A protein surface built mostly from helices, with methionines, valines and leucines set among serines and glutamines, poses an awkward chemical problem: a binder has to cover the greasy side chains without leaving their polar neighbours short of hydrogen bonds. The surface here belonged to the bovine oocyte-expressed protein homolog, and the binder was an 81-residue minibinder. Nothing was measured in a lab; all structures and outcomes came from computational prediction.

Target sequence: MVDNAGDYEARGDRLLGFPLPSPRVRIRPWWFPAQELRNPLVFFLEAWLADLIFGPDRALVPEMEWMSQALLMVDAVDAGNLVEVTVFARPAVQRQVKSVLLSQASVHREQRARAEKMEQLEEFLKAQAPGPQVPQHPVA

Starting binder: NDDDDLLQWAKFIIFMAINLIKTYADQFGVDFDPNVVVTVEFEDGIFRIRLTSPGITIYVKADSDEFVDVFVPPVDYEKLN

A model of the two together, with the target as the first chain:
Amino acid sequence: MVDNAGDYEARGDRLLGFPLPSPRVRIRPWWFPAQELRNPLVFFLEAWLADLIFGPDRALVPEMEWMSQALLMVDAVDAGNLVEVTVFARPAVQRQVKSVLLSQASVHREQRARAEKMEQLEEFLKAQAPGPQVPQHPVA
Amino acid sequence: NDDDDLLQWAKFIIFMAINLIKTYADQFGVDFDPNVVVTVEFEDGIFRIRLTSPGITIYVKADSDEFVDVFVPPVDYEKLN
């Protein structure tokens, strides 16, 4: 038997059947302490929230990073149904950033739910509106 | 330095709140006014940051980093003493 697993680091990328447990590290800006790249906070949002929170093409992210003194990664995952948000910062800052982003997400979800309820009510009212035809049978 | 951290965090909260106002200004029937008034209120031992543009007011509790819902009350501009 001459078969052996002589591949080492090159084959690591070929373990595609498993999510690789690699740290999500962004290129560090000069102002960001290197020690805060460890142990990022990761959470998920619905993909439709991404443009609302982070702007189109994530245009707001650089200013969010500067204002919060954190690094943010926003990646589409689950075939584009979700975005994965990764926060590199001190633990207290990680919690604060997550809390603010989740609060904004909650506002957007509530506004969407209100709009959907209004649409359902309008559709119901249209179905109750008098039409040009009158039911002629006791069966609807 | 603790004051600088609080100021930096307040800037982040205000930035996020302004973007929320921009998102919903048209839906609420108001024009976005770049002259947003920021008011810090102290009530019952809690600081509250209120951002006001004509027709829109956002409240953020300083202790919880939460955005309260967006309201469109009939609000006069700035009342400072």

At the start, the binder's first helix made most of the contacts. Its Trp9, Phe12, Phe15 and Met16 covered a patch around target Met64, Met67 and Val100, while its Gln8 hydrogen-bonded to the target backbone. Farther along, binder Leu20 met target Val107, and binder Tyr24 hydrogen-bonded to target His108. The binder's fourth strand contributed Phe67 and Val70. Each variant was compared with the parent sequence, meaning the best design up to that point.

The first variant changed leucine 20 to tryptophan and aspartate 69 to glutamate, and computed binding went down. The indole kept leucine's contact with target Val107 and added Gln104, while strand position 69 made no lasting contact in either form. Binder Gln8 and Phe15 both lost contacts, so the bulky ring may have shifted the helix, though neither mutation was tested alone.

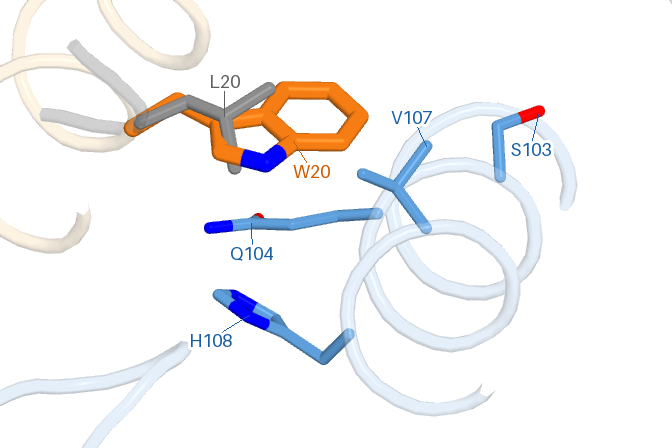
Leucine 20 to tryptophan beside target Ser103, Gln104, Val107 and His108, with the old side chain gray, the new one orange and the target's residues blue. Only one of the repeated predictions is pictured each time, with dashes for its possible hydrogen bonds; some don't hold up in repeat predictions, and the text doesn't count them.

Next came phenylalanine 12 to histidine, glutamine 27 to histidine, aspartate 65 to isoleucine and phenylalanine 67 to methionine. Computed binding fell sharply, and the binder could no longer be placed reliably. Binder Phe12 had nestled among target Met64, Met67, Ser68 and Val100, and binder Phe67 had covered target Val100, Ser103 and Gln104; the other two positions had been marginal. A polar histidine in that largely hydrophobic patch was a plausible but unproven cause.

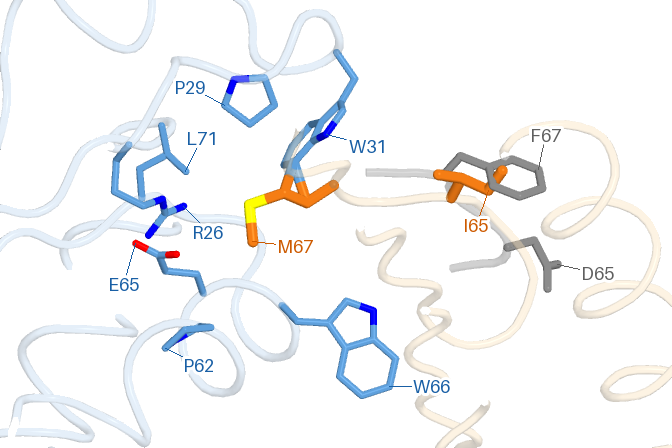
Phenylalanine 67 to methionine and aspartate 65 to isoleucine, with the old binder overlaid on the new pose, near target Arg26, Trp31, Glu65 and Trp66.

With glutamate 66 to glycine and phenylalanine 67 to asparagine, both in the fourth strand, computed binding went up by a large margin. Binder Glu66 had only grazed target Ser103, whereas Gly66 made a backbone hydrogen bond to target Ser99. Binder Asn67 gave up the ring's packing and merely brushed that serine, and binder Thr23 gained packing and a hydrogen bond at target Leu52. Glycine's flexibility, the removal of a large ring, or both may have let the strand settle differently against the target. This variant became the parent sequence.

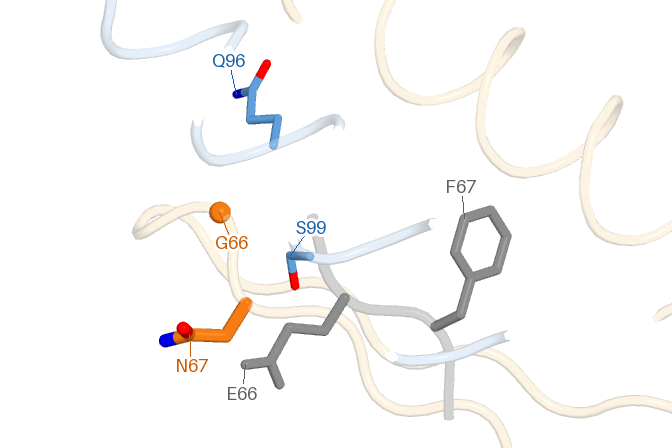
Phenylalanine 67 to asparagine and glutamate 66 to glycine, with the old binder overlaid on the new pose, near target Gln96 and Ser99.

Changing alanine 17 to serine and proline 74 to glutamate sent computed binding down. Helix position 17 skimmed target Gln104 before and after, and the new loop glutamate scarcely reached target Arg114. The bond from binder Gly66 to target Ser99 disappeared, but other hydrogen bonds formed, so the contacts gave no clear explanation.

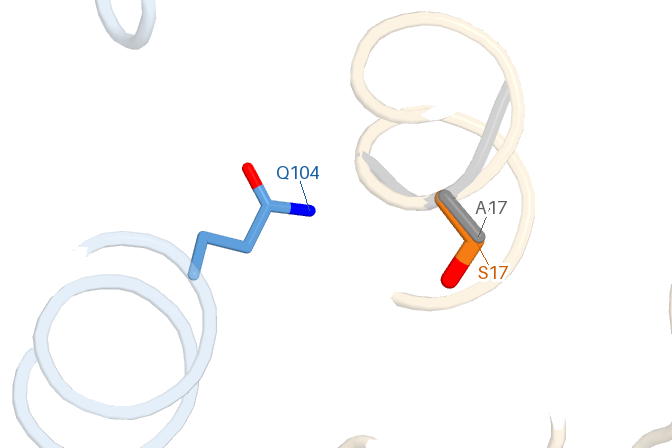
Alanine 17 to serine, next to target Gln104.

Another variant combined threonine 23 to valine, tyrosine 24 to asparagine, phenylalanine 28 to leucine and phenylalanine 71 to leucine. Computed binding went up. On the binder's helix, Val23 stayed against target His108 but, lacking a hydroxyl, lost threonine's bond to the backbone of target Leu52. Binder Asn24 replaced tyrosine's packing against target Val107 and Gln111 with a hydrogen bond to Gln111, a natural pairing of two amides. Neither new leucine held a steady contact. Smaller side chains may have suited this end of the site, but no single mutation could be credited, and all four were carried forward.

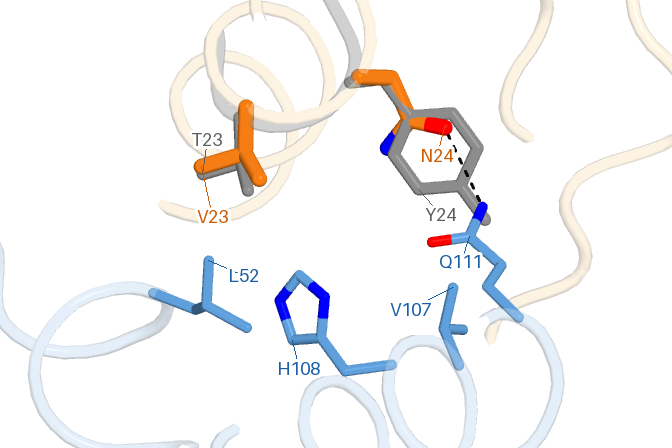
Threonine 23 to valine and tyrosine 24 to asparagine, with target Leu52, Val107, His108 and Gln111.

Lysine 11 to glycine, paired with proline 73 to valine, left computed binding about level. Helix position 11 only brushed target Met67 either way, and loop position 73 stayed off the interface. Contacts elsewhere were traded, with binder Gln8 moving its hydrogen bond from the backbone of target Met67 to that of Ser68. The parent sequence was kept.

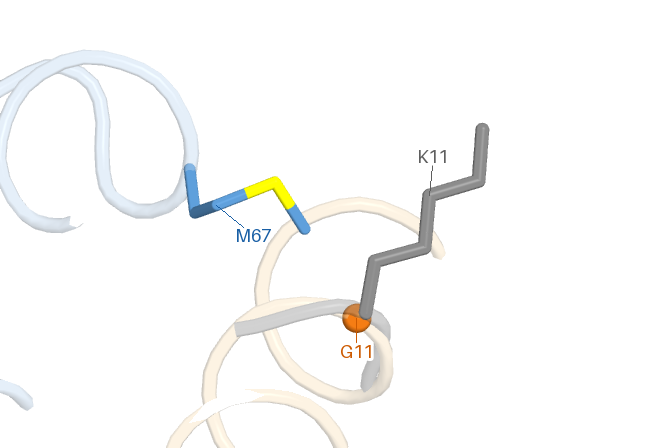
Lysine 11 to glycine, beside target Met67.

After glutamine 8 to methionine, methionine 16 to phenylalanine, leucine 20 to methionine and glutamine 27 to serine, all in the first helix, computed binding dropped steeply. No trustworthy pose remained, leaving only the old contacts to reason from. Binder Met16 had fitted among target Met64, Val100 and Gln104, where a rigid ring might not follow the path of a flexible chain. A methionine side chain also could not reproduce binder Gln8's hydrogen bond to the target backbone. Either change, or the other two, could have contributed.

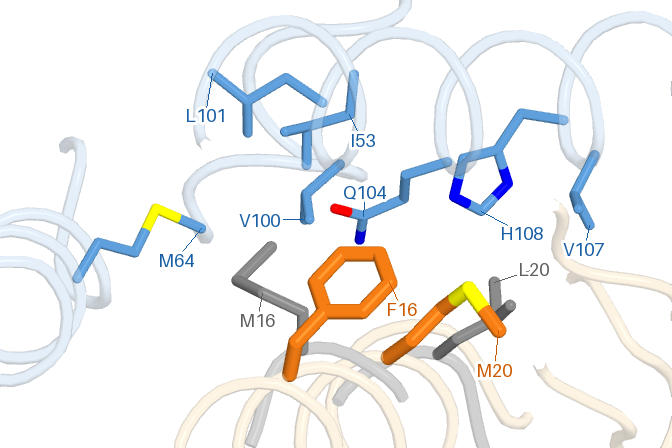
Methionine 16 to phenylalanine and leucine 20 to methionine, among target residues including Met64, Val100, Gln104 and Val107.

Isoleucine 13 to leucine, together with proline 73 to valine, made little difference to computed binding, and neither was retained. Both isomers at helix position 13 lay at the fringe of target Val100, and binder Val73 again found no steady partner, as might be expected of modest changes outside the main contact area.

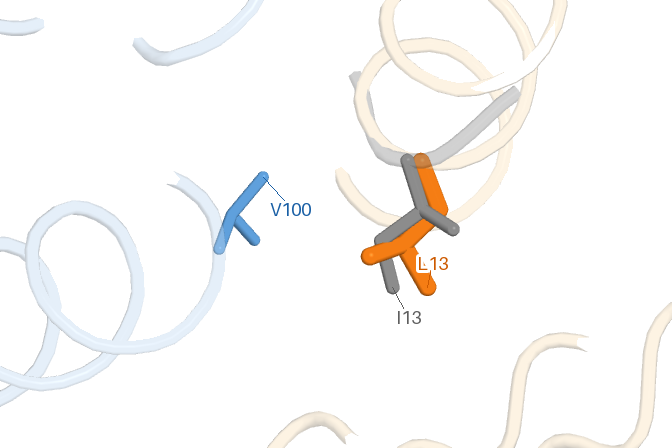
Isoleucine 13 to leucine, near target Val100.

Proline 74 to glutamate was then tried alone, and computed binding held steady, so the parent sequence stood. Neither loop residue engaged the target consistently. This hinted that binder Ser17 had been the liability in the earlier pair, although the parent sequence had changed in between.

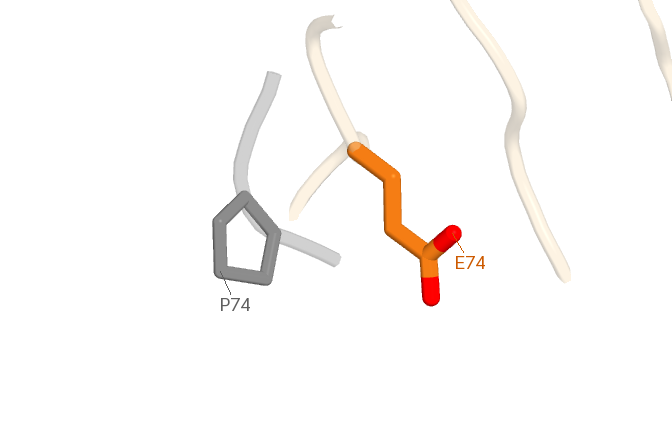
Proline 74 to glutamate, with no target residue close enough to be drawn.

Mutating valine 70 to isoleucine left computed binding essentially unchanged. This strand residue kept its contacts with target Ser103 and Val107, and with one more carbon it also reached Gln104. Other contacts came and went, and the mutation was not kept.

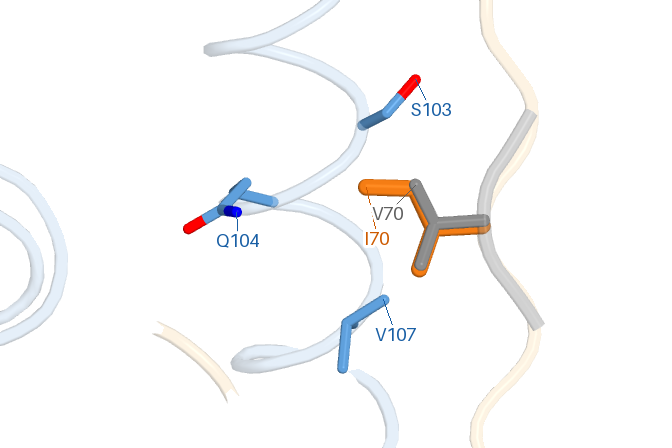
Valine 70 to isoleucine, with target Ser103, Gln104 and Val107.

At the same position, valine 70 to methionine nudged computed binding up slightly. Binder Met70 lay against target Ser103 and Gln104 and let go of Val107, while binder Val23 picked up target Leu52. The isoleucine variant had made those contacts too, so they did not explain the small gain; an unbranched, flexible chain may simply have fitted more comfortably. Met70 joined the parent sequence.

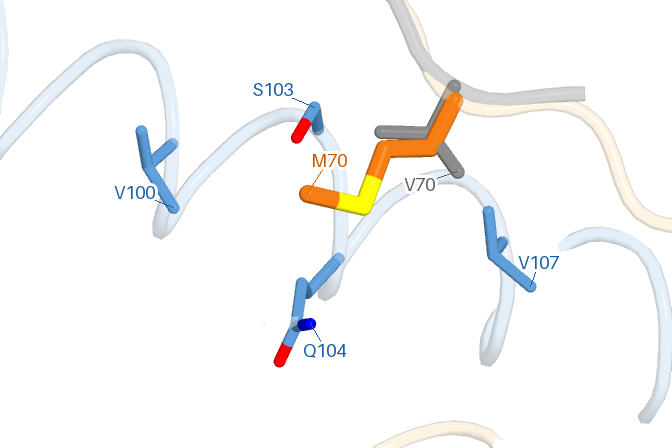
Valine 70 to methionine, with target Val100, Ser103, Gln104 and Val107.

When methionine 16 to leucine was combined with methionine 70 to glutamine, computed binding went far down. The contacts hardly accounted for it. Binder Leu16 kept the same target partners, Met64, Val100 and Gln104, and binder Gln70 even added hydrogen bonds to target Ser103 and Gln104. Binder Phe12 and Phe15 did lose some packing, and binder Asn24 lost its hydrogen bond. Branched leucine may have fitted poorly, or glutamine's new bonds may not have repaid the cost of stripping water from its amide.

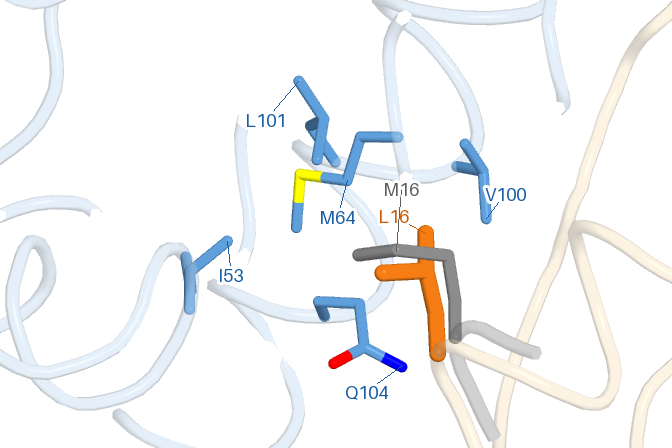
Methionine 16 to leucine, among target Ile53, Met64, Val100, Leu101 and Gln104.

A further variant carried phenylalanine 15 to lysine, methionine 16 to asparagine, asparagine 67 to serine and methionine 70 to serine. Computed binding plunged, and the modelled pose became unreliable. Binder Phe15 had rested on target Glu63, Met64 and Met67, and both binder methionines had leaned on the target helix bearing Gln104. Making all three charged or polar probably removed too much hydrophobic contact, though their separate shares were unknown.

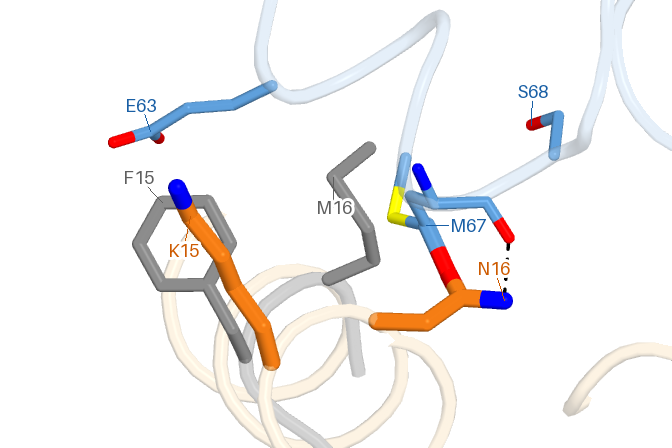
Methionine 16 to asparagine and phenylalanine 15 to lysine, with the old binder overlaid on the new pose, near target Glu63, Met67 and Ser68.

With phenylalanine 15 to tyrosine and glutamine 27 to tyrosine, computed binding stayed about where it was. Binder Tyr15 preserved the ring's packing and added a hydrogen bond to target Glu63, while binder Tyr27 only grazed target Ala115. The new bond may have offered little over bonds to water, or been offset by packing lost at binder Phe12, Asn19 and Val23. Neither mutation was adopted.

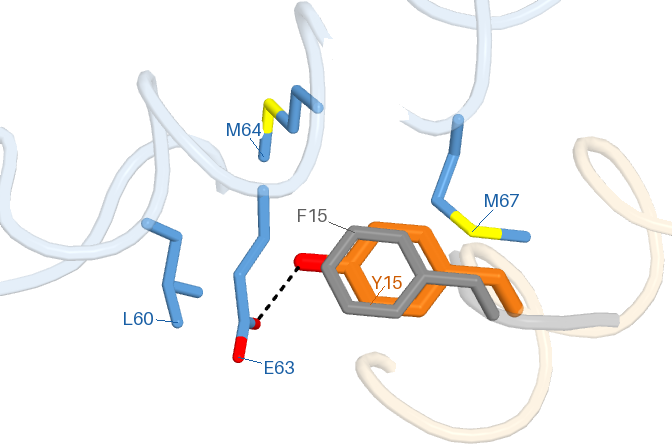
Phenylalanine 15 to tyrosine, with target Leu60, Glu63, Met64 and Met67.

The best design overall was therefore the variant that introduced Met70, which also carried Val23, Asn24, Leu28, Gly66, Asn67 and Leu71. Its computed binding was far above that of the start, and its interface was predicted with confidence.

Final binder: NDDDDLLQWAKFIIFMAINLIKVNADQLGVDFDPNVVVTVEFEDGIFRIRLTSPGITIYVKADSDGNVDMLVPPVDYEKLN

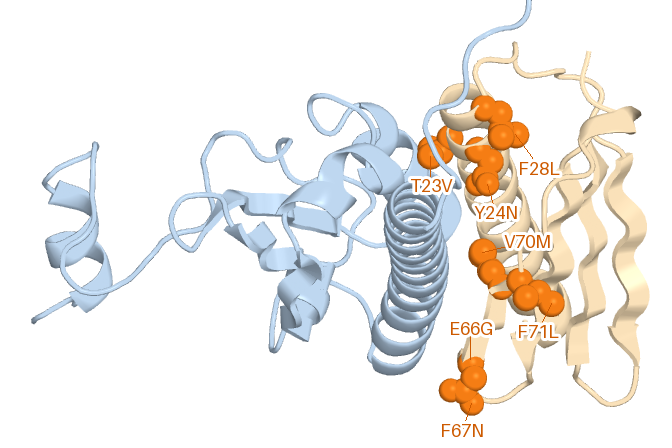
The whole final complex, with the target pale blue, the binder pale orange and the side chains that differ from the start as orange spheres.

For this target, the predictions favored a binder helix with a hydrophobic face: Trp9 and Phe12 over target Val100, an aromatic ring at position 15 against target Met64 and Met67, flexible Met16 between target Met64 and Gln104, and Leu20 on target Val107. Polar binder residues flanked that face, with Asp5 forming a salt bridge to target Arg90, Gln8 bonding to the backbone of target Met67, and Asn24 bonding to target Gln111. Along the binder's strand, they favored Gly66 paired with Asn67, backbone hydrogen bonds from Gly66 and Val68 to target Ser99, and a nonpolar residue at position 70, with methionine narrowly ahead.

The changes to avoid, each seen only alongside other mutations, were polar replacements such as histidine at binder position 12 or lysine at 15, tryptophan at 20, and every substitute tried for Met16. Extra hydrogen bonds were not in themselves a dependable sign that computed binding would go up.